# Nanobody substitutions against a bacterial DM2 domain-containing protein

Target, a bacterial DM2 domain-containing protein: MPTKSDTKPKAAAKPKAAPKAKDGTKVDGLHRPLQPSPELAAVVGDTPLSRSDVVSKLWEHIKANDLQNPADKREILADEKLEKVFGKPKVTMFEMNKLISPHLK

Starting nanobody binder, numbered sequentially rather than by an antibody scheme: QLQLVESGGGLVQAGGSMRLSCAASGSGDIKYMGWHRQAPGKQRELVAAIHDGREISDDSVKGRFTISRDNTKNTVYLQMNSLKVEDTAVYYCARKERGEDGRWYWGQGTQVTVSS

The predicted pose of the binder on its target:
């Protein structure tokens, strides 16, 4: 049996690339960092973030603060911070994705 | 150990009124407390709740149902006025305490039946 280590010449240094959308597809809009508005920054931070990172951080906030309707997980019951982003106290997760776009520049 | 004790419910004629109450044992800092309902063959849906001190309600009950809370007893009330046959459902109290360890608690449900 040949003795080889497949792990050596590679990957030791890039754990962050694995869940990425493959290197094959570049890189427009979805991965370009955008500046959150002040309202959105109250939830996701004020440094530029890709849209995918913003969505991920929004869901972290939603779950940490129990903002999903417990009887219908597709519905978000906004807290004070998210209401300033959405303009209303209750939205679907599909509406949320539309409503954050004006807050990223 | 948190228990939700619901009271109210029953049969009422359309146009009538009914008041539900839900008392929680325990002293928690409440993140969410309110009412959901489930009609036969439908999913459980929000009726009205107090969430982080803010009242929310479904549009179908706005102006007819009022949620309120007794701050000294961890009790929430649902006053239902101008009841319609479409309000017929099992009504469930739901509660979540503030904090990462807080669980959702549901009452057993109470039947509200509105006859025409």
């Amino acid at each position: 049996m040949p003795t080889k280590s497949d792990t050596k010449p590679k990957a030791a240094a890039k754990p962050k690339a694995a869940p990425k959308a493959k290197d094959g597809t570049k890189v427009d809009g979805l991965h370009r960092p955008l500046q959150p508005s002040p309202e959105l920054a109250a939830v996701v931070g004020d440094t530029p973030l890709s849209r995918s990172d913003v969505v991920s951080k929004l869901w972290e906030h939603i779950k940490a603060n129990d903002l999903q309707n417990p009887a219908d997980k597709r519905e978000i019951l906004a807290d004070e911070k998210l209401e300033k982003v959405f303009g209303k106290p209750k939205v679907t997760m599909f509406e949320m994705n539309k409503l954050i776009s004006p807050h990223l520049k | 150990q948190l228990q939700l004790v619901e009271s109210g419910g029953g049969l009422v004629q359309a146009g009538g009124s009914m008041r539900l109450s839900c008392a929680a044992s325990g002293s928690g800092d409440i993140k969410y407390m309110g009412w959901h309902r489930q009609a036969p063959g439908k999913q459980r849906e929000l009726v009205a709740a107090i969430h982080d001190g803010r009242e929310i309600s479904d549009d179908s009950v706005k102006g007819r149902f009022t949620i309120s809370r007794d701050n000294t007893k961890n009790t929430v009330y649902l006053q239902m006025n101008s009841l319609k046959v479409e309000d017929t459902a099992v009504y469930y109290c739901a509660r979540k305490e503030r904090g990462e360890d807080g669980r959702w608690y549901w009452g057993q449900g109470t039947q509200v039946t509105v006859s025409s």

Every structure and outcome here reflects a computed view of the interface, not a laboratory measurement.

## CDR1 and the base of CDR3

Consider K31→V in the binder's CDR1, where the lysine rests against target N65 and hydrogen-bonds to its backbone. Does it raise, lower, or preserve predicted binding?

It lowers it, so the starting design remains the parent sequence, the best so far on which each step builds. The variant cannot be placed reliably on the target. Valine probably lacks the reach and the side-chain donor that this contact requires.

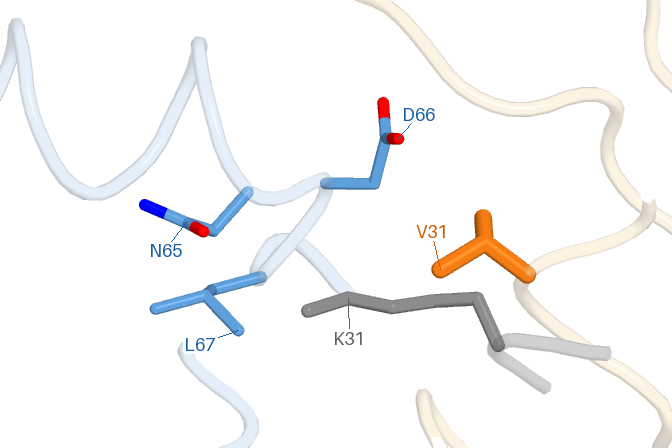
Binder K31→V near target N65, D66 and L67, with the old side chain gray, the new one orange and target residues blue. Here and below, any dashes link polar atoms that lie close in one sampled model; only those that persist from model to model count as bonds in the text.

Binder K96, in CDR3, lies against target D66 and forms a salt bridge with it. What happens to binding if we go with K96→R?

Predicted binding gets weaker, and K96 stays. No dependable binding arrangement emerges. Arginine retains the positive charge, which suggests that lysine's size or shape also matters here.

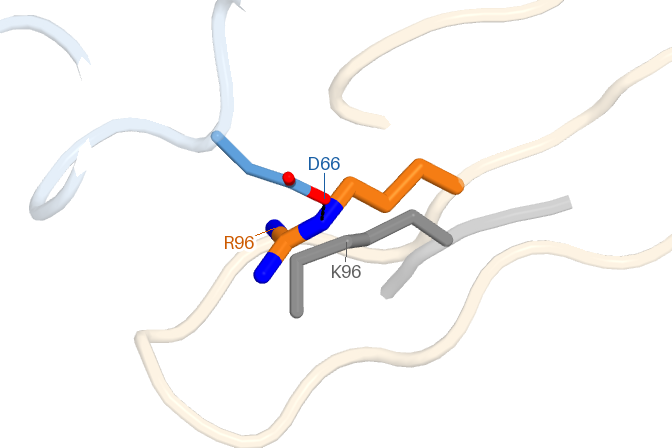
Binder K96→R beside target D66.

K96→M replaces that same binder lysine, the partner of target D66, with an uncharged chain of similar size. Keep or toss?

Toss; modelled binding worsens. The binder's placement is uncertain, but methionine cannot form a salt bridge, so a flexible chain alone seems insufficient.

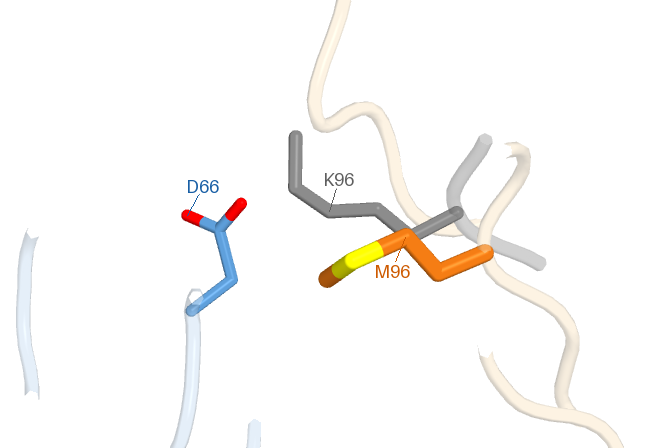
Binder K96→M beside target D66.

## Around CDR2 and CDR3

Neither binder S57, in CDR2, nor D101, in CDR3, touches the target consistently. Is the S57→Y/D101→P variant a poorer binder than the parent sequence?

No, it is predicted to be better, and both substitutions carry forward. Y57 only brushes target K90, and P101 grazes target D66. Elsewhere, binder Y32 now meets target L77, and the backbone of binder G102 hydrogen-bonds to target D66. Proline may steady the loop or relieve repulsion between aspartates, but neither substitution can be credited separately.

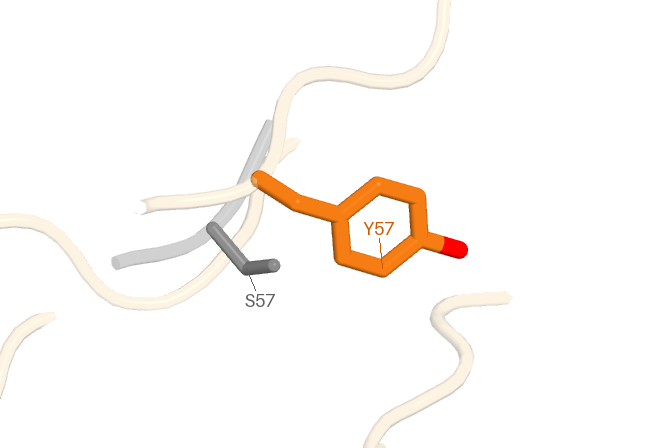
Binder S57→Y, with no target residue near enough to draw.

Binder G102 now has that backbone hydrogen bond to target D66. Were the binder to carry G102→L, how would it fare?

Likely worse than the parent sequence, by prediction, so glycine stays. Leucine merely skims D66 without the bond, and binder K31 loses its packing against target N65. A side chain here may disturb the loop shape that presents the backbone.

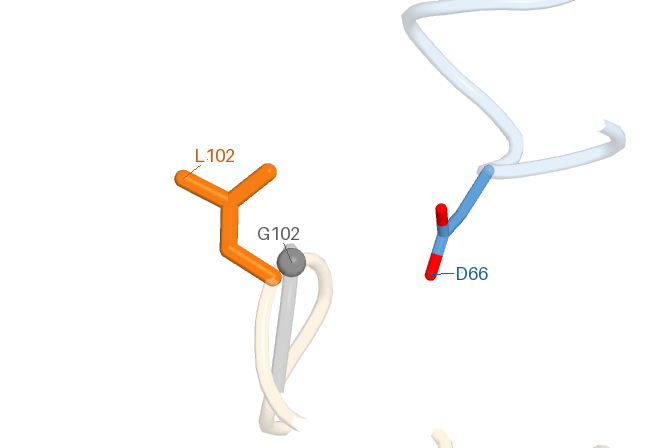
Binder G102→L near target D66.

Consider G102→S, a smaller change to the binder glycine that bonds to target D66. Does it raise, lower, or preserve predicted binding?

It lowers it, and the substitution is dropped. There is no trustworthy pose to inspect. With both serine and leucine disfavored, the loop may need glycine's unusual backbone freedom.

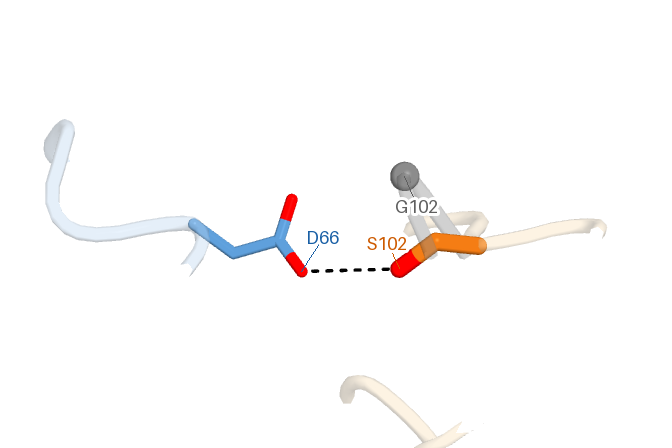
Binder G102→S near target D66.

Binder W104, in CDR3, sits against target P70. What happens to binding with W104→A?

It is predicted to improve, and A104 joins the parent sequence. Alanine hardly reaches P70, but binder Y32 now packs there. Binder K96 gains a hydrogen bond to the backbone of target D66, while binder K31 shifts its packing from target N65 to D66. Removing the bulky ring may let neighboring residues settle against this target loop.

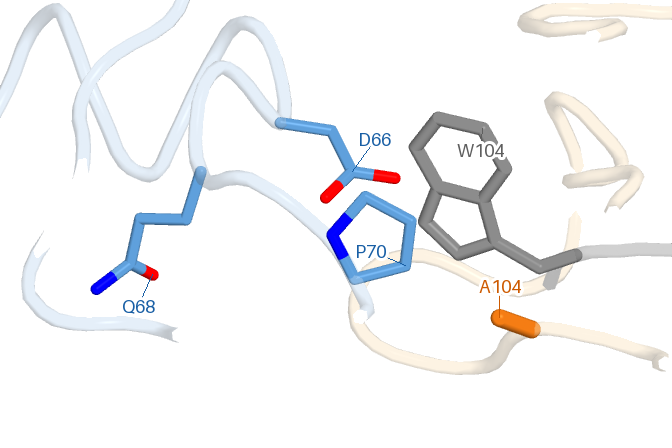
Binder W104→A with target D66, Q68 and P70.

D52→N removes a charge from a binder CDR2 residue with no lasting target contact. Keep or toss?

Toss; computed binding worsens. N52 makes no lasting contact either. Binder A104 gains packing against target P70, but binder K31 loses its hydrogen bond to the backbone of target N65. The effect appears indirect, and the contacts do not reveal how it arises.

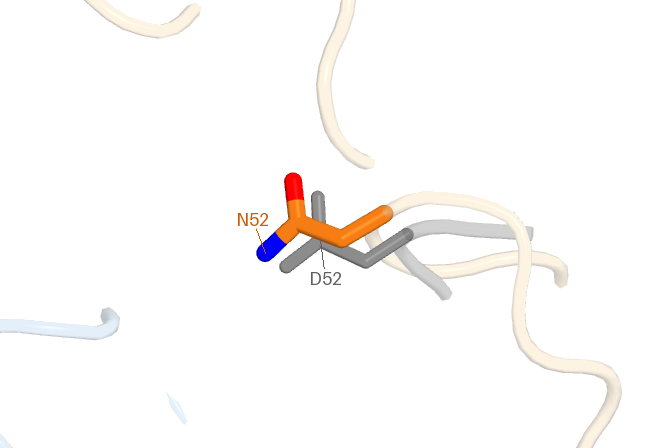
Binder D52→N, with no target residue near enough to draw.

Binder E97, in CDR3, has no consistent partner on the target. Is the E97→D variant a poorer binder than the parent sequence?

No, it is predicted to be about equivalent, and the parent sequence retains E97. Aspartate also finds no partner, so shortening this side chain while preserving its charge probably matters little.

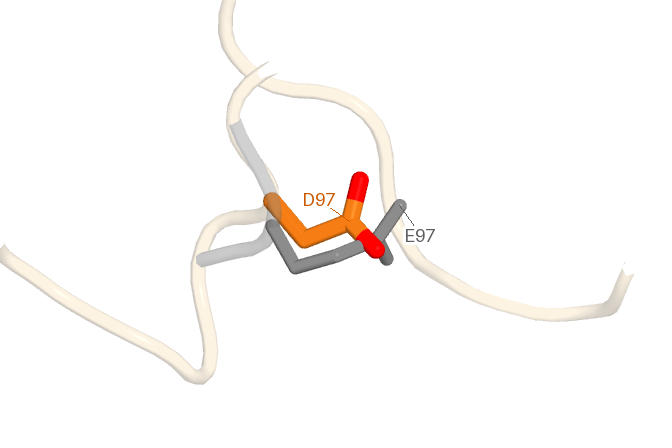
Binder E97→D, with no target residue near enough to draw.

## Basic side chains and their neighbors

Binder K31 currently hydrogen-bonds to the backbone of target N65 and leans on target D66. Were the binder to carry K31→R, how would it fare?

It is expected to bind better, and R31 carries forward. Arginine hydrogen-bonds to the backbone of target A64 and both bonds to and packs against target N65. Binder H51 also gains a hydrogen bond to the N65 backbone. Arginine's long reach and broad donor group plausibly suit this helix end, where valine had no such group to offer.

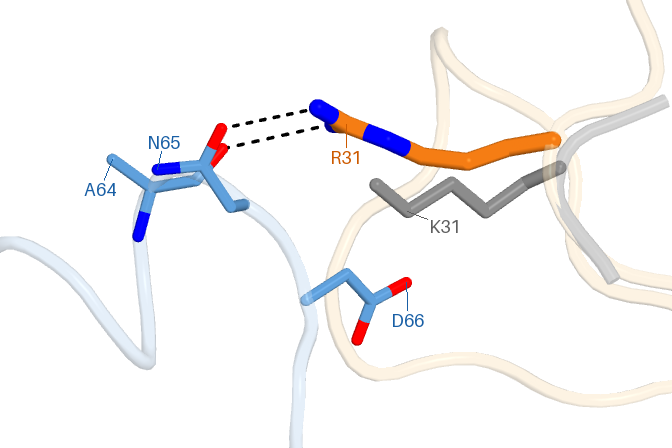
Binder K31→R with target A64, N65 and D66.

Binder K96 now forms a salt bridge with target D66, bonds to the backbones of target D66 and Q68, and packs against D66 and P70. Does K96→S raise, lower, or preserve predicted binding?

It lowers it sharply, so lysine stays. Serine retains only the P70 packing. Binder R31 trades its earlier contacts for a bond to the target N65 backbone, plus packing and a salt bridge with D66. That replacement bridge apparently cannot make up for lysine's network.

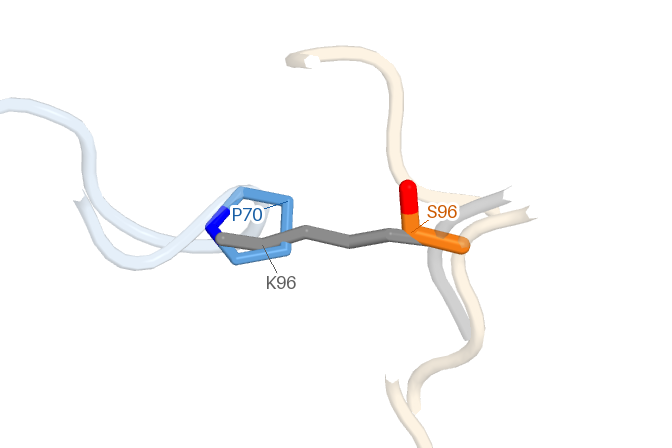
Binder K96→S near target P70, with the old binder laid onto the new pose.

Binder R54, in CDR2, bonds to the backbone of target A78, lies along target D79 and E80, and forms a salt bridge with target E83. What happens to binding with R54→G?

Predicted binding gets much weaker, and R54 is retained. Glycine holds none of those contacts, and binder R31 and H51 lose their hydrogen bonds to target N65. A long, positive side chain on this acidic patch probably helps anchor the wider interface.

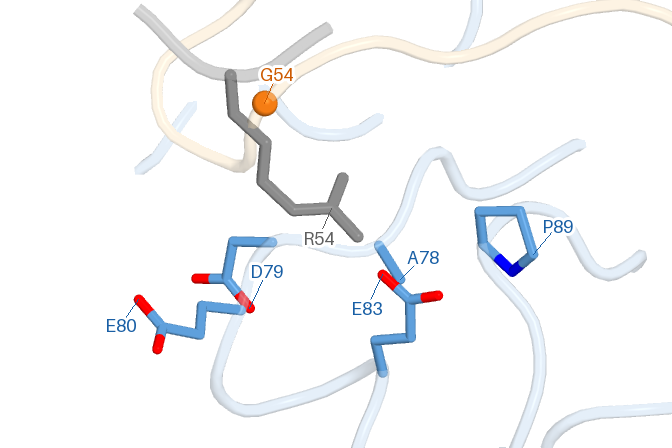
Binder R54→G with target A78, D79, E80 and E83.

Binder Y32 rests on target P70 and L77, while binder K96 engages target D66, Q68 and P70. Y32→N/K96→N: keep or toss?

Toss; modelled binding is far worse, with no reliable placement on the target. Losing the aromatic ring, the positive charge or both could be responsible, and this step cannot separate them.

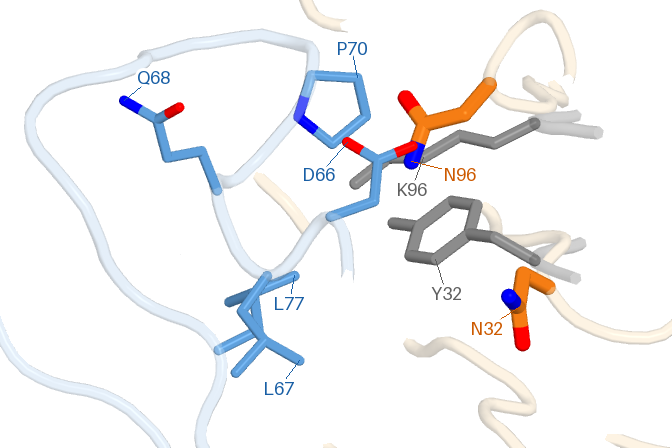
Binder Y32→N/K96→N laid onto the earlier design's pose, with target D66, Q68, P70 and L77.

K96→W puts a large aromatic ring where the binder's lysine meets target D66, Q68 and P70. Is this variant a poorer binder than the parent sequence?

Yes, it is predicted to be much poorer and is discarded. Tryptophan contacts P70 but makes none of lysine's polar bonds. Binder I56 gains packing against target P89, while binder R31, H51 and G102 lose hydrogen bonds to target A64, N65 and D66, respectively. The ring may displace the binder from this stretch.

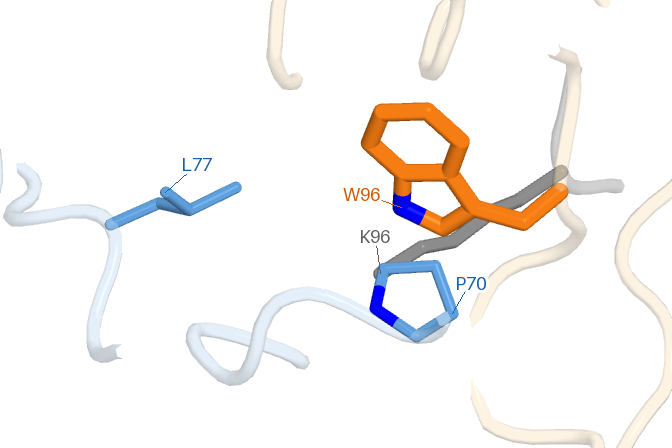
Binder K96→W near target P70 and L77, with the old binder laid onto the new pose.

Were the binder to carry K96→Y, offering a hydroxyl in place of the amine that bonds to target D66 and Q68, how would it fare?

Far worse in the prediction, leaving the parent sequence unchanged. No convincing pose emerges. A hydroxyl on a rigid, neutral ring probably cannot stand in for lysine's charged tip.

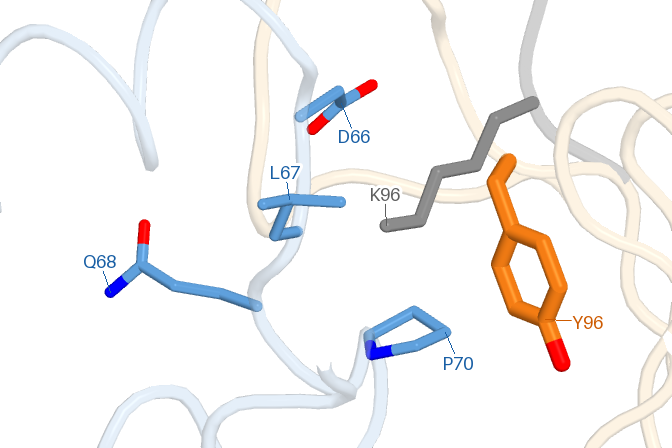
Binder K96→Y laid onto the earlier design's pose, with target D66, L67, Q68 and P70.

Consider K96→N alone, replacing the binder's link to target D66, Q68 and P70 while leaving binder Y32 intact. Does it raise, lower, or preserve predicted binding?

It lowers it greatly, so K96 stays. Asparagine only grazes D66, and binder R31 loses its hydrogen bond to target N65. This substitution causes a large loss even without Y32→N, probably because the amide is short and uncharged.

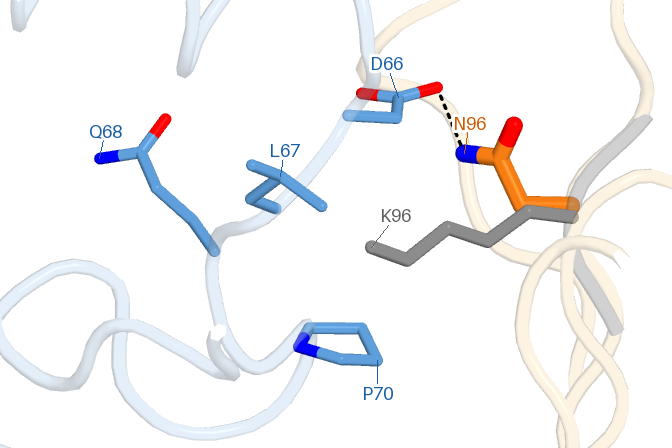
Binder K96→N with target D66, L67, Q68 and P70.

## The tip of CDR3

Binder P101 lightly touches target K63 and D66, and the backbone of binder G102 bonds to D66. What happens to binding if we go with P101→N/G102→E?

Computed binding gets weaker, and neither substitution is kept. E102 forms salt bridges with target K63 and K73, but the backbone bond disappears and N101 has no stable contact. Binder R31 and K96 lose hydrogen bonds to target N65 and the D66 backbone, respectively, and binder Y32 leaves target L77. These losses seem to outweigh the new bridges, though neither substitution can be blamed alone.

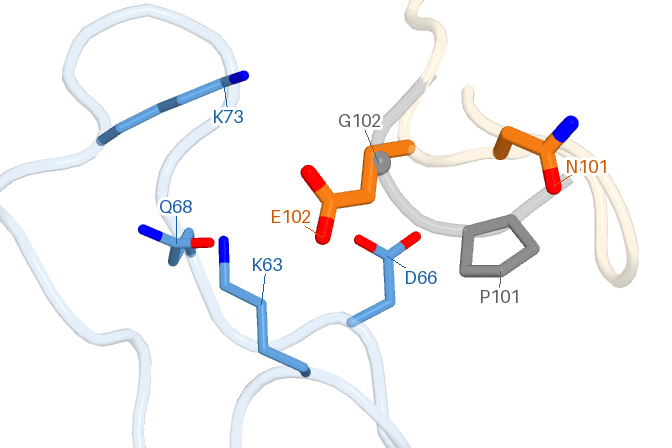
Binder P101→N/G102→E with target K63, D66, Q68 and K73.

## The whole interface

The best design overall carries K31→R/S57→Y/D101→P/W104→A. It is predicted to bind far better than the starting design, with moderate confidence in the modelled interface.

Its sequence is: QLQLVESGGGLVQAGGSMRLSCAASGSGDIRYMGWHRQAPGKQRELVAAIHDGREIYDDSVKGRFTISRDNTKNTVYLQMNSLKVEDTAVYYCARKERGEPGRAYWGQGTQVTVSS

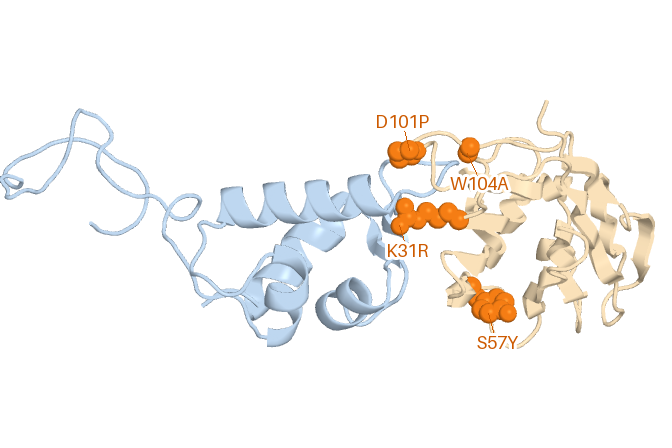
The final complex, with the target pale blue, the binder pale orange and the side chains that differ from the start as orange spheres.

The predictions favor well-placed positive side chains on the binder: lysine at 96 for target D66 and the nearby backbone, arginine at 54 for the acidic patch around target E83, and arginine at 31 for target A64 and N65. They also favor glycine at binder position 102, alanine over tryptophan at 104, and the Y57/P101 pair, whose members were introduced only together.

Around these positions, binder Y32, H36 and W106 cover target P70, binder Y32, L46 and I56 meet target L77, and binder D58 pairs with target K90. The individual value of those residues is untested.

The predictions argue against replacing binder K96, even with arginine, against cutting back the side chains at 31 or 54, and against adding one at 102. They also favor keeping binder D52 over asparagine, despite its lack of direct contact. New contacts appear to be a poor trade when they cost the hydrogen bonds along target A64 to Q68.